# A nanobody against the UPF0311 protein E6G85_21560

## The starting interface

The starting design is a nanobody directed at the UPF0311 protein E6G85_21560 from Alphaproteobacteria, possibly a single domain of it. Nothing here is measured: all structures and binding effects are computed.

Target sequence: MAVRPRAAQCGPTETMNQVRKTASSDTPMPEIKTEFLFTLALELEVSNLGNMPYGTRRVGRFVAGSFDGPKVKGMVLPGGACWMLLRSDDVLEIEARITLETDDKQQIHMSWKAFRHGPKEVIDRLNRSEIVDAETYYFRATPYFETSSGKYSWMNRICSIATGSRTAGKRTFDVFQVL

Starting nanobody, numbered sequentially along the chain: EVQLLESGGGLVQAGDSLRLSCAASGRTSGIQVMGWFRQAPGKEREFVAAIKWEYGPTYYADSVKGRFTISRDNAKNTVYLQMNSLKPEDTAIYYCAAAEIYTENIERLAKRMAYWGQGTQVTVSS

Predicted structure:
């Protein structure tokens, strides 16, 4: 149940009330802990295939990229792409696949699914290529990794999450390992 | 096939204004970007301005920012370049261009221009 917050019974309203929930405060709520992995920066060229019965299809080809983090860094190899579907409810669904090459020449496949949405006025500014504070909209991804590298084999066994943003002509993802 | 036809060039004095037009015809439904480039004698063609067809973001070279304005009329498949405060350095052949592939990187966008007009001469005298 990946994204559904199933709090025990008294949820967030208990924190604002201070009101009688002493029994439910005896056990701390589990938290998901994360550690920063790397920042991924991507340049893409976009083809707009137009309106399908189920939304507007765009395809982005990644033409350049790099990633930089404390445990792993390098460049993005050519040939990766993303498939974007703009739904009728204005959610942008994204599926993507790239190959990473580390600075010590190991190869890691990375794939992700993402959603981008937000208030209409904010999304309109993004569509106009304005710089928009990433805190004002939702752009989140769930990356997966695979590699035959011995040094980076730990990446085959982790779940990850990422936050996306746009910076001057680039798509940026800050990627975190779930601990 | 897409065809681009420029008009509005001419001879003007420094400080004057001109408005260029570029009408697109043919199979235009795939065009994502239209723009203007210029080439002075003995120089390479350089980017001037572009407008994304959908949503309308505009892009300008630093040398023309604040003086030139690109706009569009979607019903006529036409883009315009309003050129104010013209200088002798603006003398060039101005080319309309269009792309079916969009990128936010100006240098890559210039390389993706697939259709070009024949050009219209703008001459700015002292």
């Amino acid at each position: 149940m990946a994204v559904r917050p199933r709090a025990a019974q008294c949820g967030p309203t208990e924190t604002m009330n201070q009101v009688r929930k002493t029994a439910s405060s005896d056990t701390p709520m589990p938290e998901i802990k994360t550690e920063f992995l790397f920042t991924l920066a991507l340049e893409l060229e976009v083809s707009n295939l137009g309106n399908m019965p189920y939304g507007t299809r765009r395809v982005g080809r990644f033409v350049a990229g790099s990633f930089d983090g404390p445990k792993v860094k390098g460049m993005v190899l050519p040939g990766g792409a993303c498939w974007m579907l703009l739904r009728s409810d204005d959610v942008l669904e994204i599926e993507a696949r790239i190959t990473l090459e580390t600075d010590d020449k190991q190869q890691i496949h990375m794939s992700w699914k993402a959603f981008r949405h937000g208030p209409k006025e904010v999304i309109d500014r993004l569509n106009r290529s304005e710089i928009v504070d990433a805190e004002t909209y939702y752009f989140r991804a769930t990356p997966y990794f695979e590699t035959s590298s011995g040094k980076y084999s730990w990446m085959n066994r982790i779940c990850s999450i990422a936050t996306g943003s746009r910076t001057a002509g680039k798509r940026t993802f800050d990627v975190f390992q779930v601990l | 096939e897409v065809q681009l036809l420029e008009s509005g060039g001419g001879l003007v004095q420094a400080g004057d204004s001109l408005r260029l037009s570029c009408a697109a015809s043919g199979r235009t439904s795939g065009i994502q970007v239209m723009g203007w480039f210029r080439q002075a004698p003995g120089k390479e063609r350089e980017f001037v301005a572009a407008i994304k067809w959908e949503y309308g973001p505009t892009y300008y070279a630093d040398s023309v920012k604040g003086r030139f304005t690109i706009s569009r009329d979607n019903a006529k498949n036409t883009v315009y370049l309003q050129m104010n405060s013209l200088k002798p350095e603006d003398t060039a052949i101005y080319y309309c261009a269009a792309a079916e592939i969009y990128t936010e990187n100006i240098e890559r966008l210039a390389k993706r221009m697939a259709y070009w007009g024949q050009g219209t001469q703008v001459t700015v005298s002292s």

CDR3 lies along a target strand, where the binder's Tyr102 and Thr103 hydrogen-bond to the backbone of Val46 and Leu44. The binder's Arg108 and Arg112 form salt bridges with the target's Glu43 and Glu45, and its Glu104 with the target's Arg166. CDR2 rests against the target's helical Asn127 and Arg128, while Gln32 of CDR1 reaches Val46 and Asn48.

Substitutions are all in the binder. Each trial is compared with the reference, the best design up to that point.

## The CDR3 charges and their surroundings

In trial 1, the I106Q/R112K variant shows better predicted binding and becomes the reference. Position 106 has no lasting target contact before or after. Lys112 keeps the arginine's salt bridge to the target's Glu45, though it sits near the like-charged Arg61. In CDR2, Lys52 and Tyr55 gain hydrogen bonds to the target's Asn127 backbone and Arg58, respectively. Neither substitution can be credited alone.

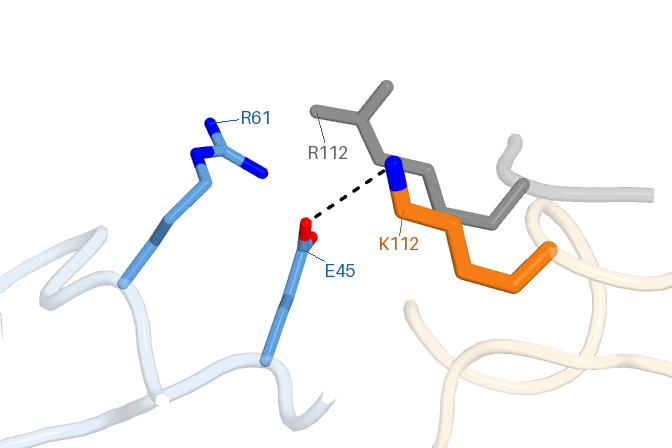
R112K beside the target's Glu45 and Arg61, with the old side chain gray, the new one orange and target residues blue. The close-ups each come from a single predicted structure, whose polar contacts are dashed; the text follows the consensus of the predictions, so the two can differ.

In trial 2, the binder bearing K52N and E104D is predicted to stick about as well as the reference, which stays. Asn52 loses the lysine's hydrogen bond to the target's Asn127. The shorter Asp104 keeps the salt bridges to the target's Arg166 and Arg171 and bonds to Ser129, suggesting that either acid can serve there.

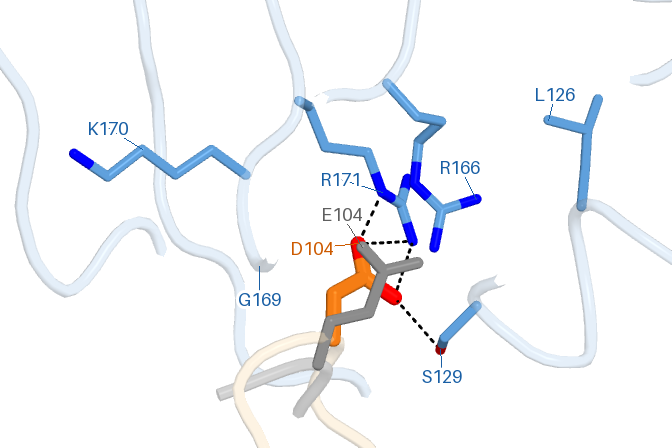
E104D with the target's Ser129, Arg166, Gly169 and Arg171.

Trial 3 combines P57L, T58A and R108K, which push predicted binding far downward. The variant cannot be placed reliably, so its contacts are unknown. In the reference, Pro57 only grazes the target's Arg128, Thr58 rests on Arg128 and Ser129, and Arg108 pairs with Glu43. Lysine keeps the charge but lacks arginine's broad, flat head, one possible cost among several.

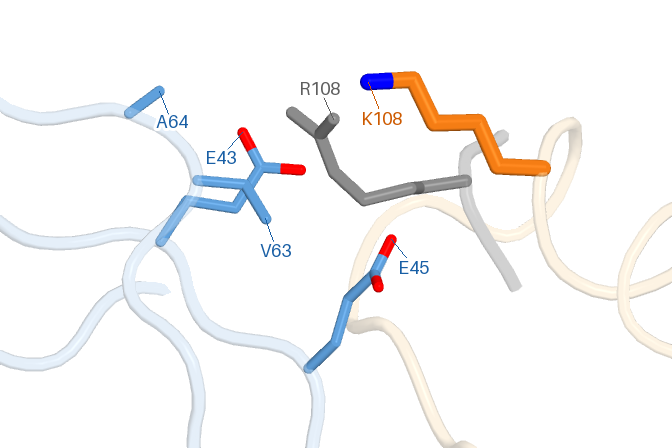
R108K near the target's Glu43, Glu45 and Val63.

When A99S is introduced in trial 4, the modelled complex is weaker. Neither alanine nor serine holds a contact with the target, yet CDR2 gives up the hydrogen bonds gained in trial 1. The added hydroxyl may disturb the base of CDR3 and act indirectly.

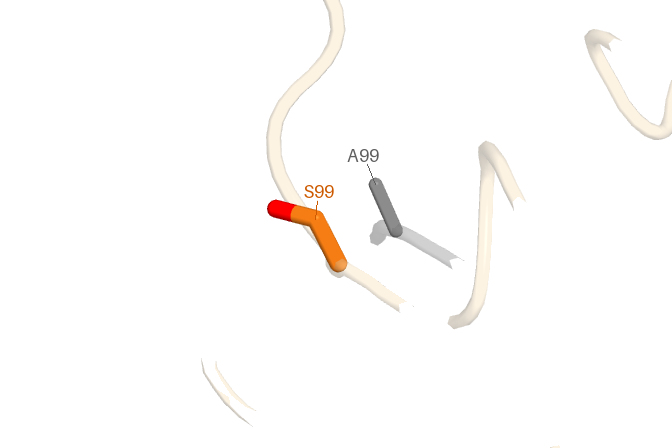
A99S, with no target residue close enough to draw.

## CDR2 and the neighboring loops

Versus the reference, the S29D/P57S variant of trial 5 is predicted to be the weaker binder. Position 29 stays clear of the target. Ser57 settles against the target's Arg128, while the binder's Thr58 loses its contact there. Replacing proline may loosen the loop, but the new charge in CDR1 could equally be responsible.

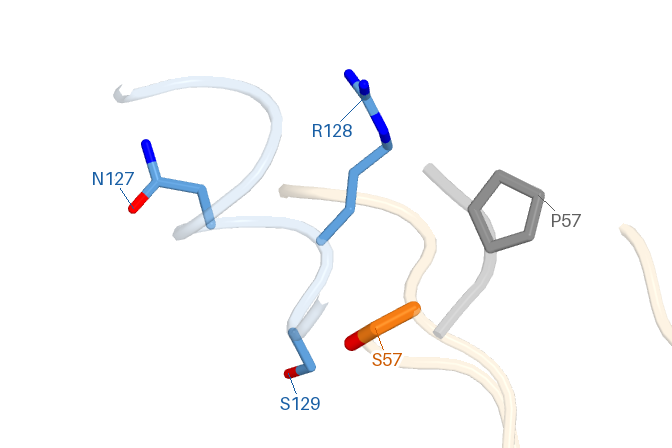
P57S beside the target's Asn127, Arg128 and Ser129.

In terms of predicted binding, Y55L with E100L in trial 6 is a large step backward. No dependable complex emerges. Tyr55 in the reference lies against the target's Asn127 and hydrogen-bonds to Arg58, a bond leucine's side chain cannot make. Glu100 only brushes the target's Val46 and Ser47, but removing its charge may matter too.

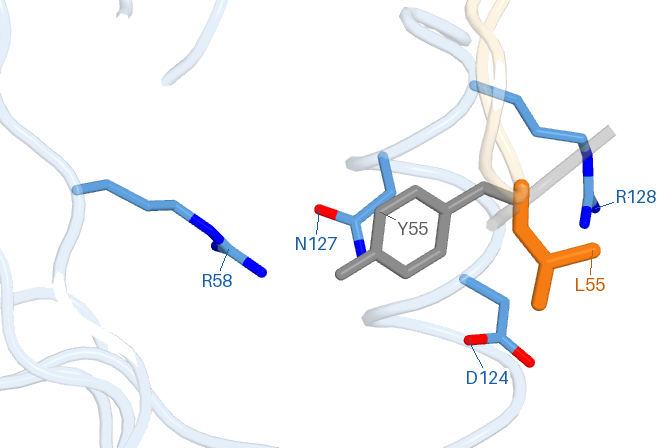
Y55L near the target's Arg58, Asn127 and Arg128.

The K52R/T103M/E104D variant of trial 7 shows far poorer predicted binding, and its placement is uncertain. Asp104 was tolerated in trial 2, so suspicion falls on the other substitutions. Arginine alters the side chain that bonds to the target's Asn127. Methionine replaces a compact, strand-favoring threonine that bonds to the target's Leu44 backbone and lies against Glu45.

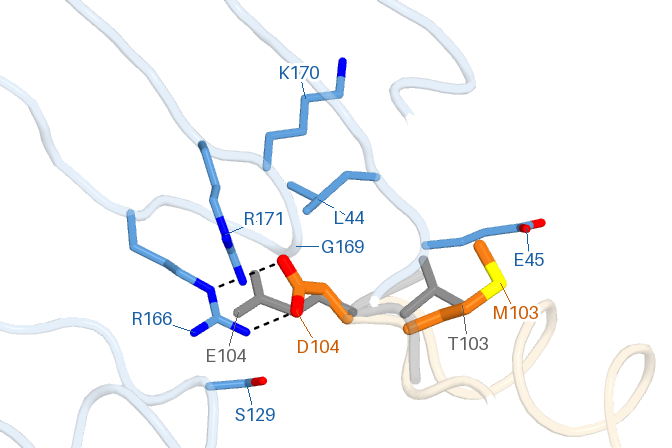
E104D and T103M with the target's Leu44, Glu45, Arg166 and Arg171.

## CDR3 along the target strand

In trial 8, the binder bearing P57L, Y102W and E104R is expected to stick far worse than the reference. No trustworthy arrangement is found. Arg104 would face the target's Arg166 and Arg171, turning attraction into likely repulsion. Trp102 also adds bulk where the binder pairs with the target's Val46 backbone, and the effect of Leu57 cannot be separated.

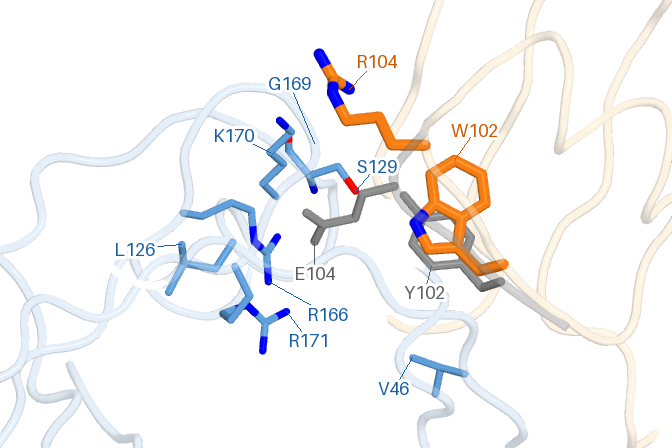
E104R and Y102W laid onto the earlier design's pose, near the target's Val46, Ser129, Arg166 and Arg171.

Trial 9 brings Y55F, I101T and R108K, which send predicted binding sharply downward and leave the docking unresolved. Phenylalanine lacks the hydroxyl available for bonding to the target's Arg58, and threonine offers less surface than Ile101 lays against the target's Glu45. R108K recurs from trial 3, but again in company.

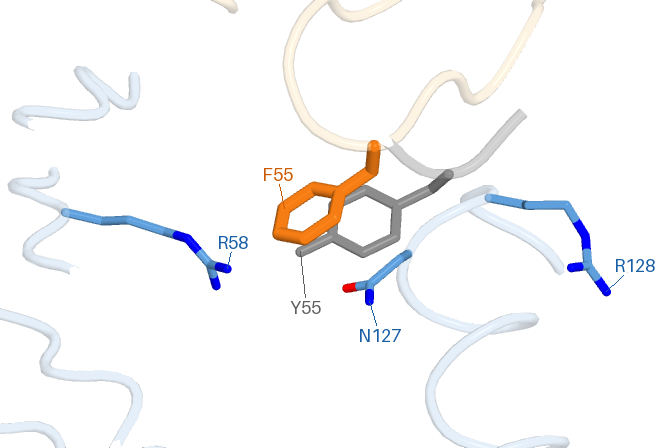
Y55F near the target's Arg58, Asn127 and Arg128.

When M113F is introduced in trial 10, the computed complex is tighter, and this variant becomes the reference. Neither side chain has a steady target contact, so phenylalanine may help by supporting CDR3 from within. The contacts do not explain the gain. The CDR2 hydrogen bonds lost in trial 4 disappear here too, making them a poor guide to outcome.

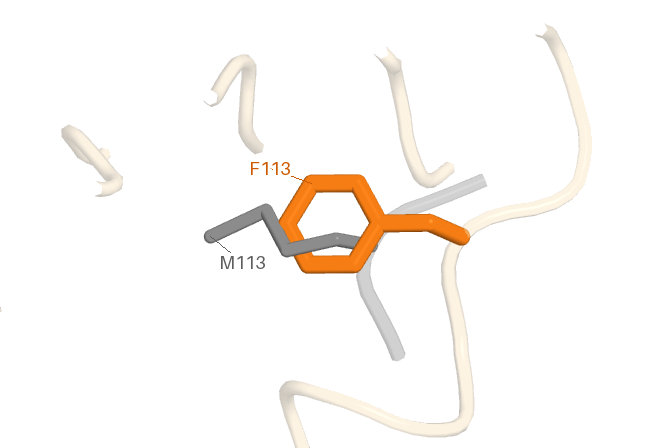
M113F, with no target residue near enough to be shown.

Versus this reference, the P57Q/I101Y/K112N variant of trial 11 is predicted to be a far weaker binder. Gln57 still touches the target's Arg128, and Tyr101 spreads from Glu45 onto Val46, Ser47 and Arg61. However, Asn112 trades the salt bridge with the target's Glu45 for a hydrogen bond, and the binder's Gln32 loses its bond to Val46. Broader contact apparently does not make up for these changes.

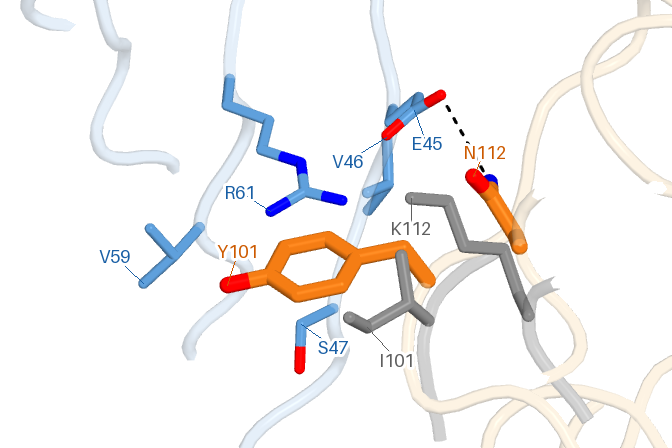
I101Y and K112N with the target's Glu45, Val46, Ser47 and Arg61.

For predicted binding, the combination of Y102M, E104H and K112H in trial 12 is a long step backward. The binder finds no convincing position. Histidine is mostly uncharged at neutral pH, so the salt bridges to the target's Arg166 and Glu45 would probably both go. Methionine could in principle keep Tyr102's backbone bond to the target's Val46, but without the ring.

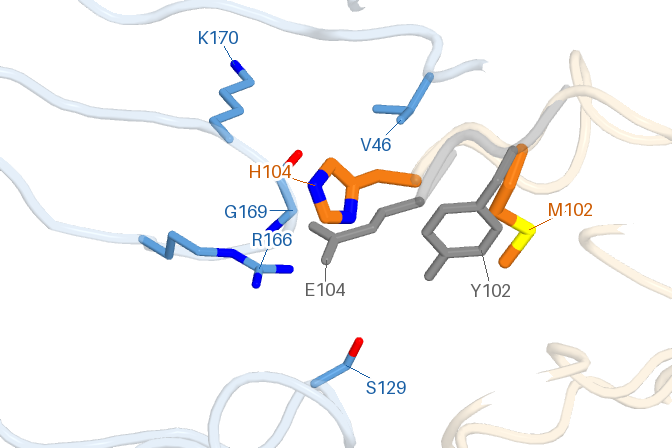
E104H and Y102M overlaid on the earlier design's pose, near the target's Val46, Ser129 and Arg166.

The R108E variant of trial 13 shows poorer predicted binding. Arg108 pairs with the target's Glu43 and leans on Val63, whereas Glu108 does neither and sits near the like-charged Glu45. As a lone substitution, it gives the clearest evidence that this acidic patch favors a positive partner.

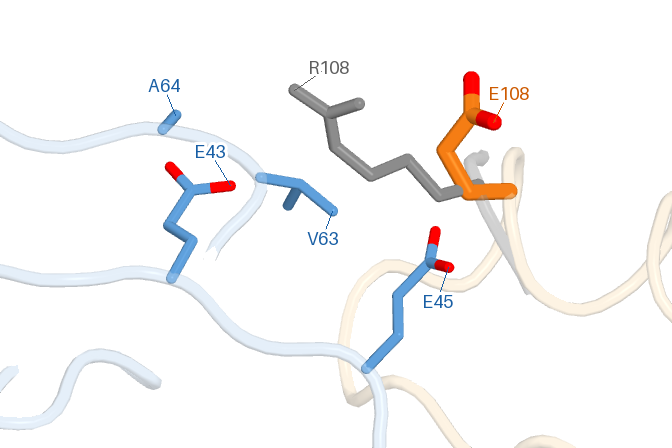
R108E near the target's Glu43, Glu45 and Val63.

In trial 14, the binder bearing Y102T and R108Y is predicted to hold far worse than the reference, with no credible binding geometry. Tyrosine cannot replace Arg108's salt bridge to the target's Glu43. Threonine shrinks the residue that pairs with the target's Val46 backbone, which may compound the loss.

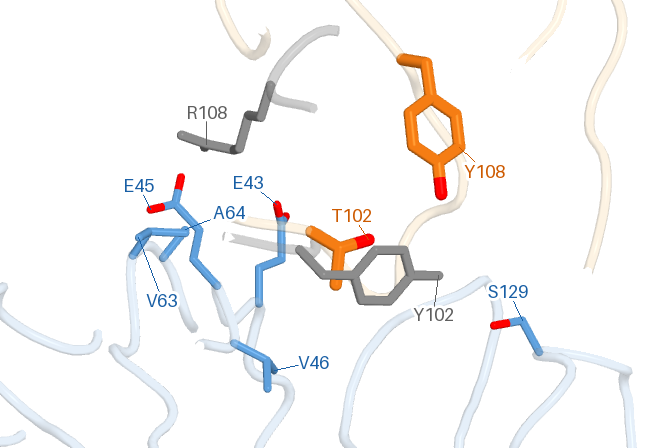
Y102T and R108Y with the target's Glu43, Glu45, Val46 and Val63.

## The CDR2 and CDR1 edges

Trial 15 combines K52N, P57A and A110V, which push predicted binding upward and give a new reference. Positions 52 and 110 have no persistent target contact before or after. Ala57 keeps proline's contact with the target's Arg128 but not with Ser129. The binder's Tyr55 regains its hydrogen bond to Arg58, and its Asn105 gains one to Glu43. A small residue at 57 may let CDR2 settle, though Ser57 appeared in a weaker variant and no substitution is isolated here.

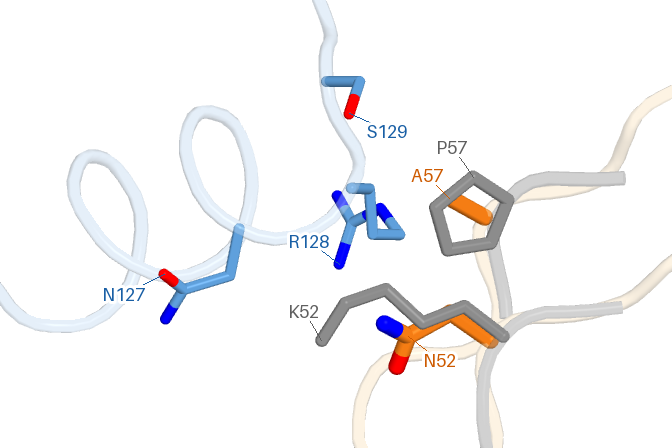
P57A and K52N beside the target's Asn127, Arg128 and Ser129.

When Q32W is introduced in trial 16, the predicted binding is about the same, and the reference stays. Gln32 hydrogen-bonds to the target's Val46 backbone and touches Asn48. Tryptophan gives up that bond but lies against Val46, Asn48 and Arg58, plausibly an even trade.

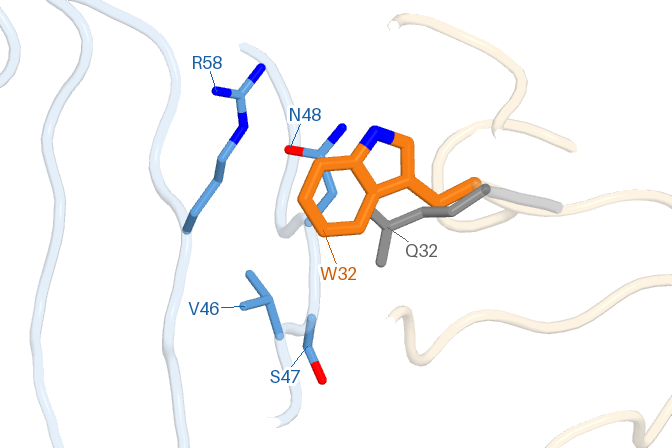
Q32W with the target's Val46, Ser47, Asn48 and Arg58.

## The whole interface

The best design comes from trial 15 and carries K52N, P57A, I106Q, A110V, R112K and M113F. It is predicted to bind far better than the start, with moderate confidence in the modelled interface.

Final nanobody: EVQLLESGGGLVQAGDSLRLSCAASGRTSGIQVMGWFRQAPGKEREFVAAINWEYGATYYADSVKGRFTISRDNAKNTVYLQMNSLKPEDTAIYYCAAAEIYTENQERLVKKFAYWGQGTQVTVSS

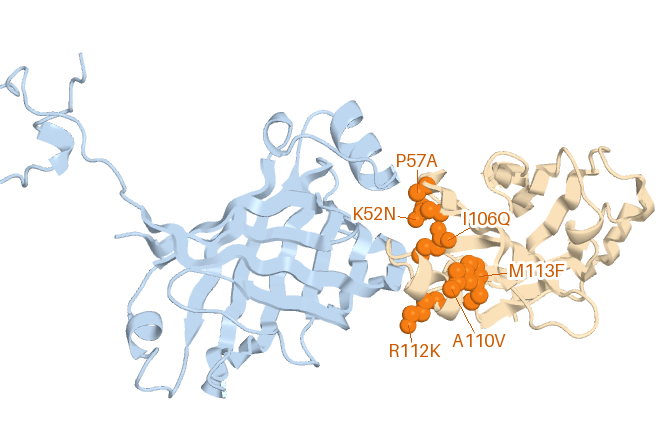
The final complex, with the target pale blue, the binder pale orange and the side chains that differ from the start as orange spheres.

The predictions favor a CDR3 that follows the target's Leu44–Val46 strand using Ile101, Tyr102 and Thr103, with matching charges around it. That means arginine at binder position 108 for the target's Glu43, lysine or arginine at 112 for Glu45, and an acid at 104 for Arg166 and Arg171.

In CDR2, the favored design keeps Tyr55 against the target's Asn127 and Arg58, pairs Glu54 with Arg58, and sets a small alanine against Arg128. Binder position 32 accepts glutamine or tryptophan. Away from direct contact, the predictions prefer phenylalanine to methionine at 113 and alanine to serine at 99.

They argue against reversing or removing the CDR3 charges, and against replacing Tyr55 or binder residues 101–103. Apart from the reversal at 108, these cautions rest on combined substitutions, so the share of each position remains uncertain.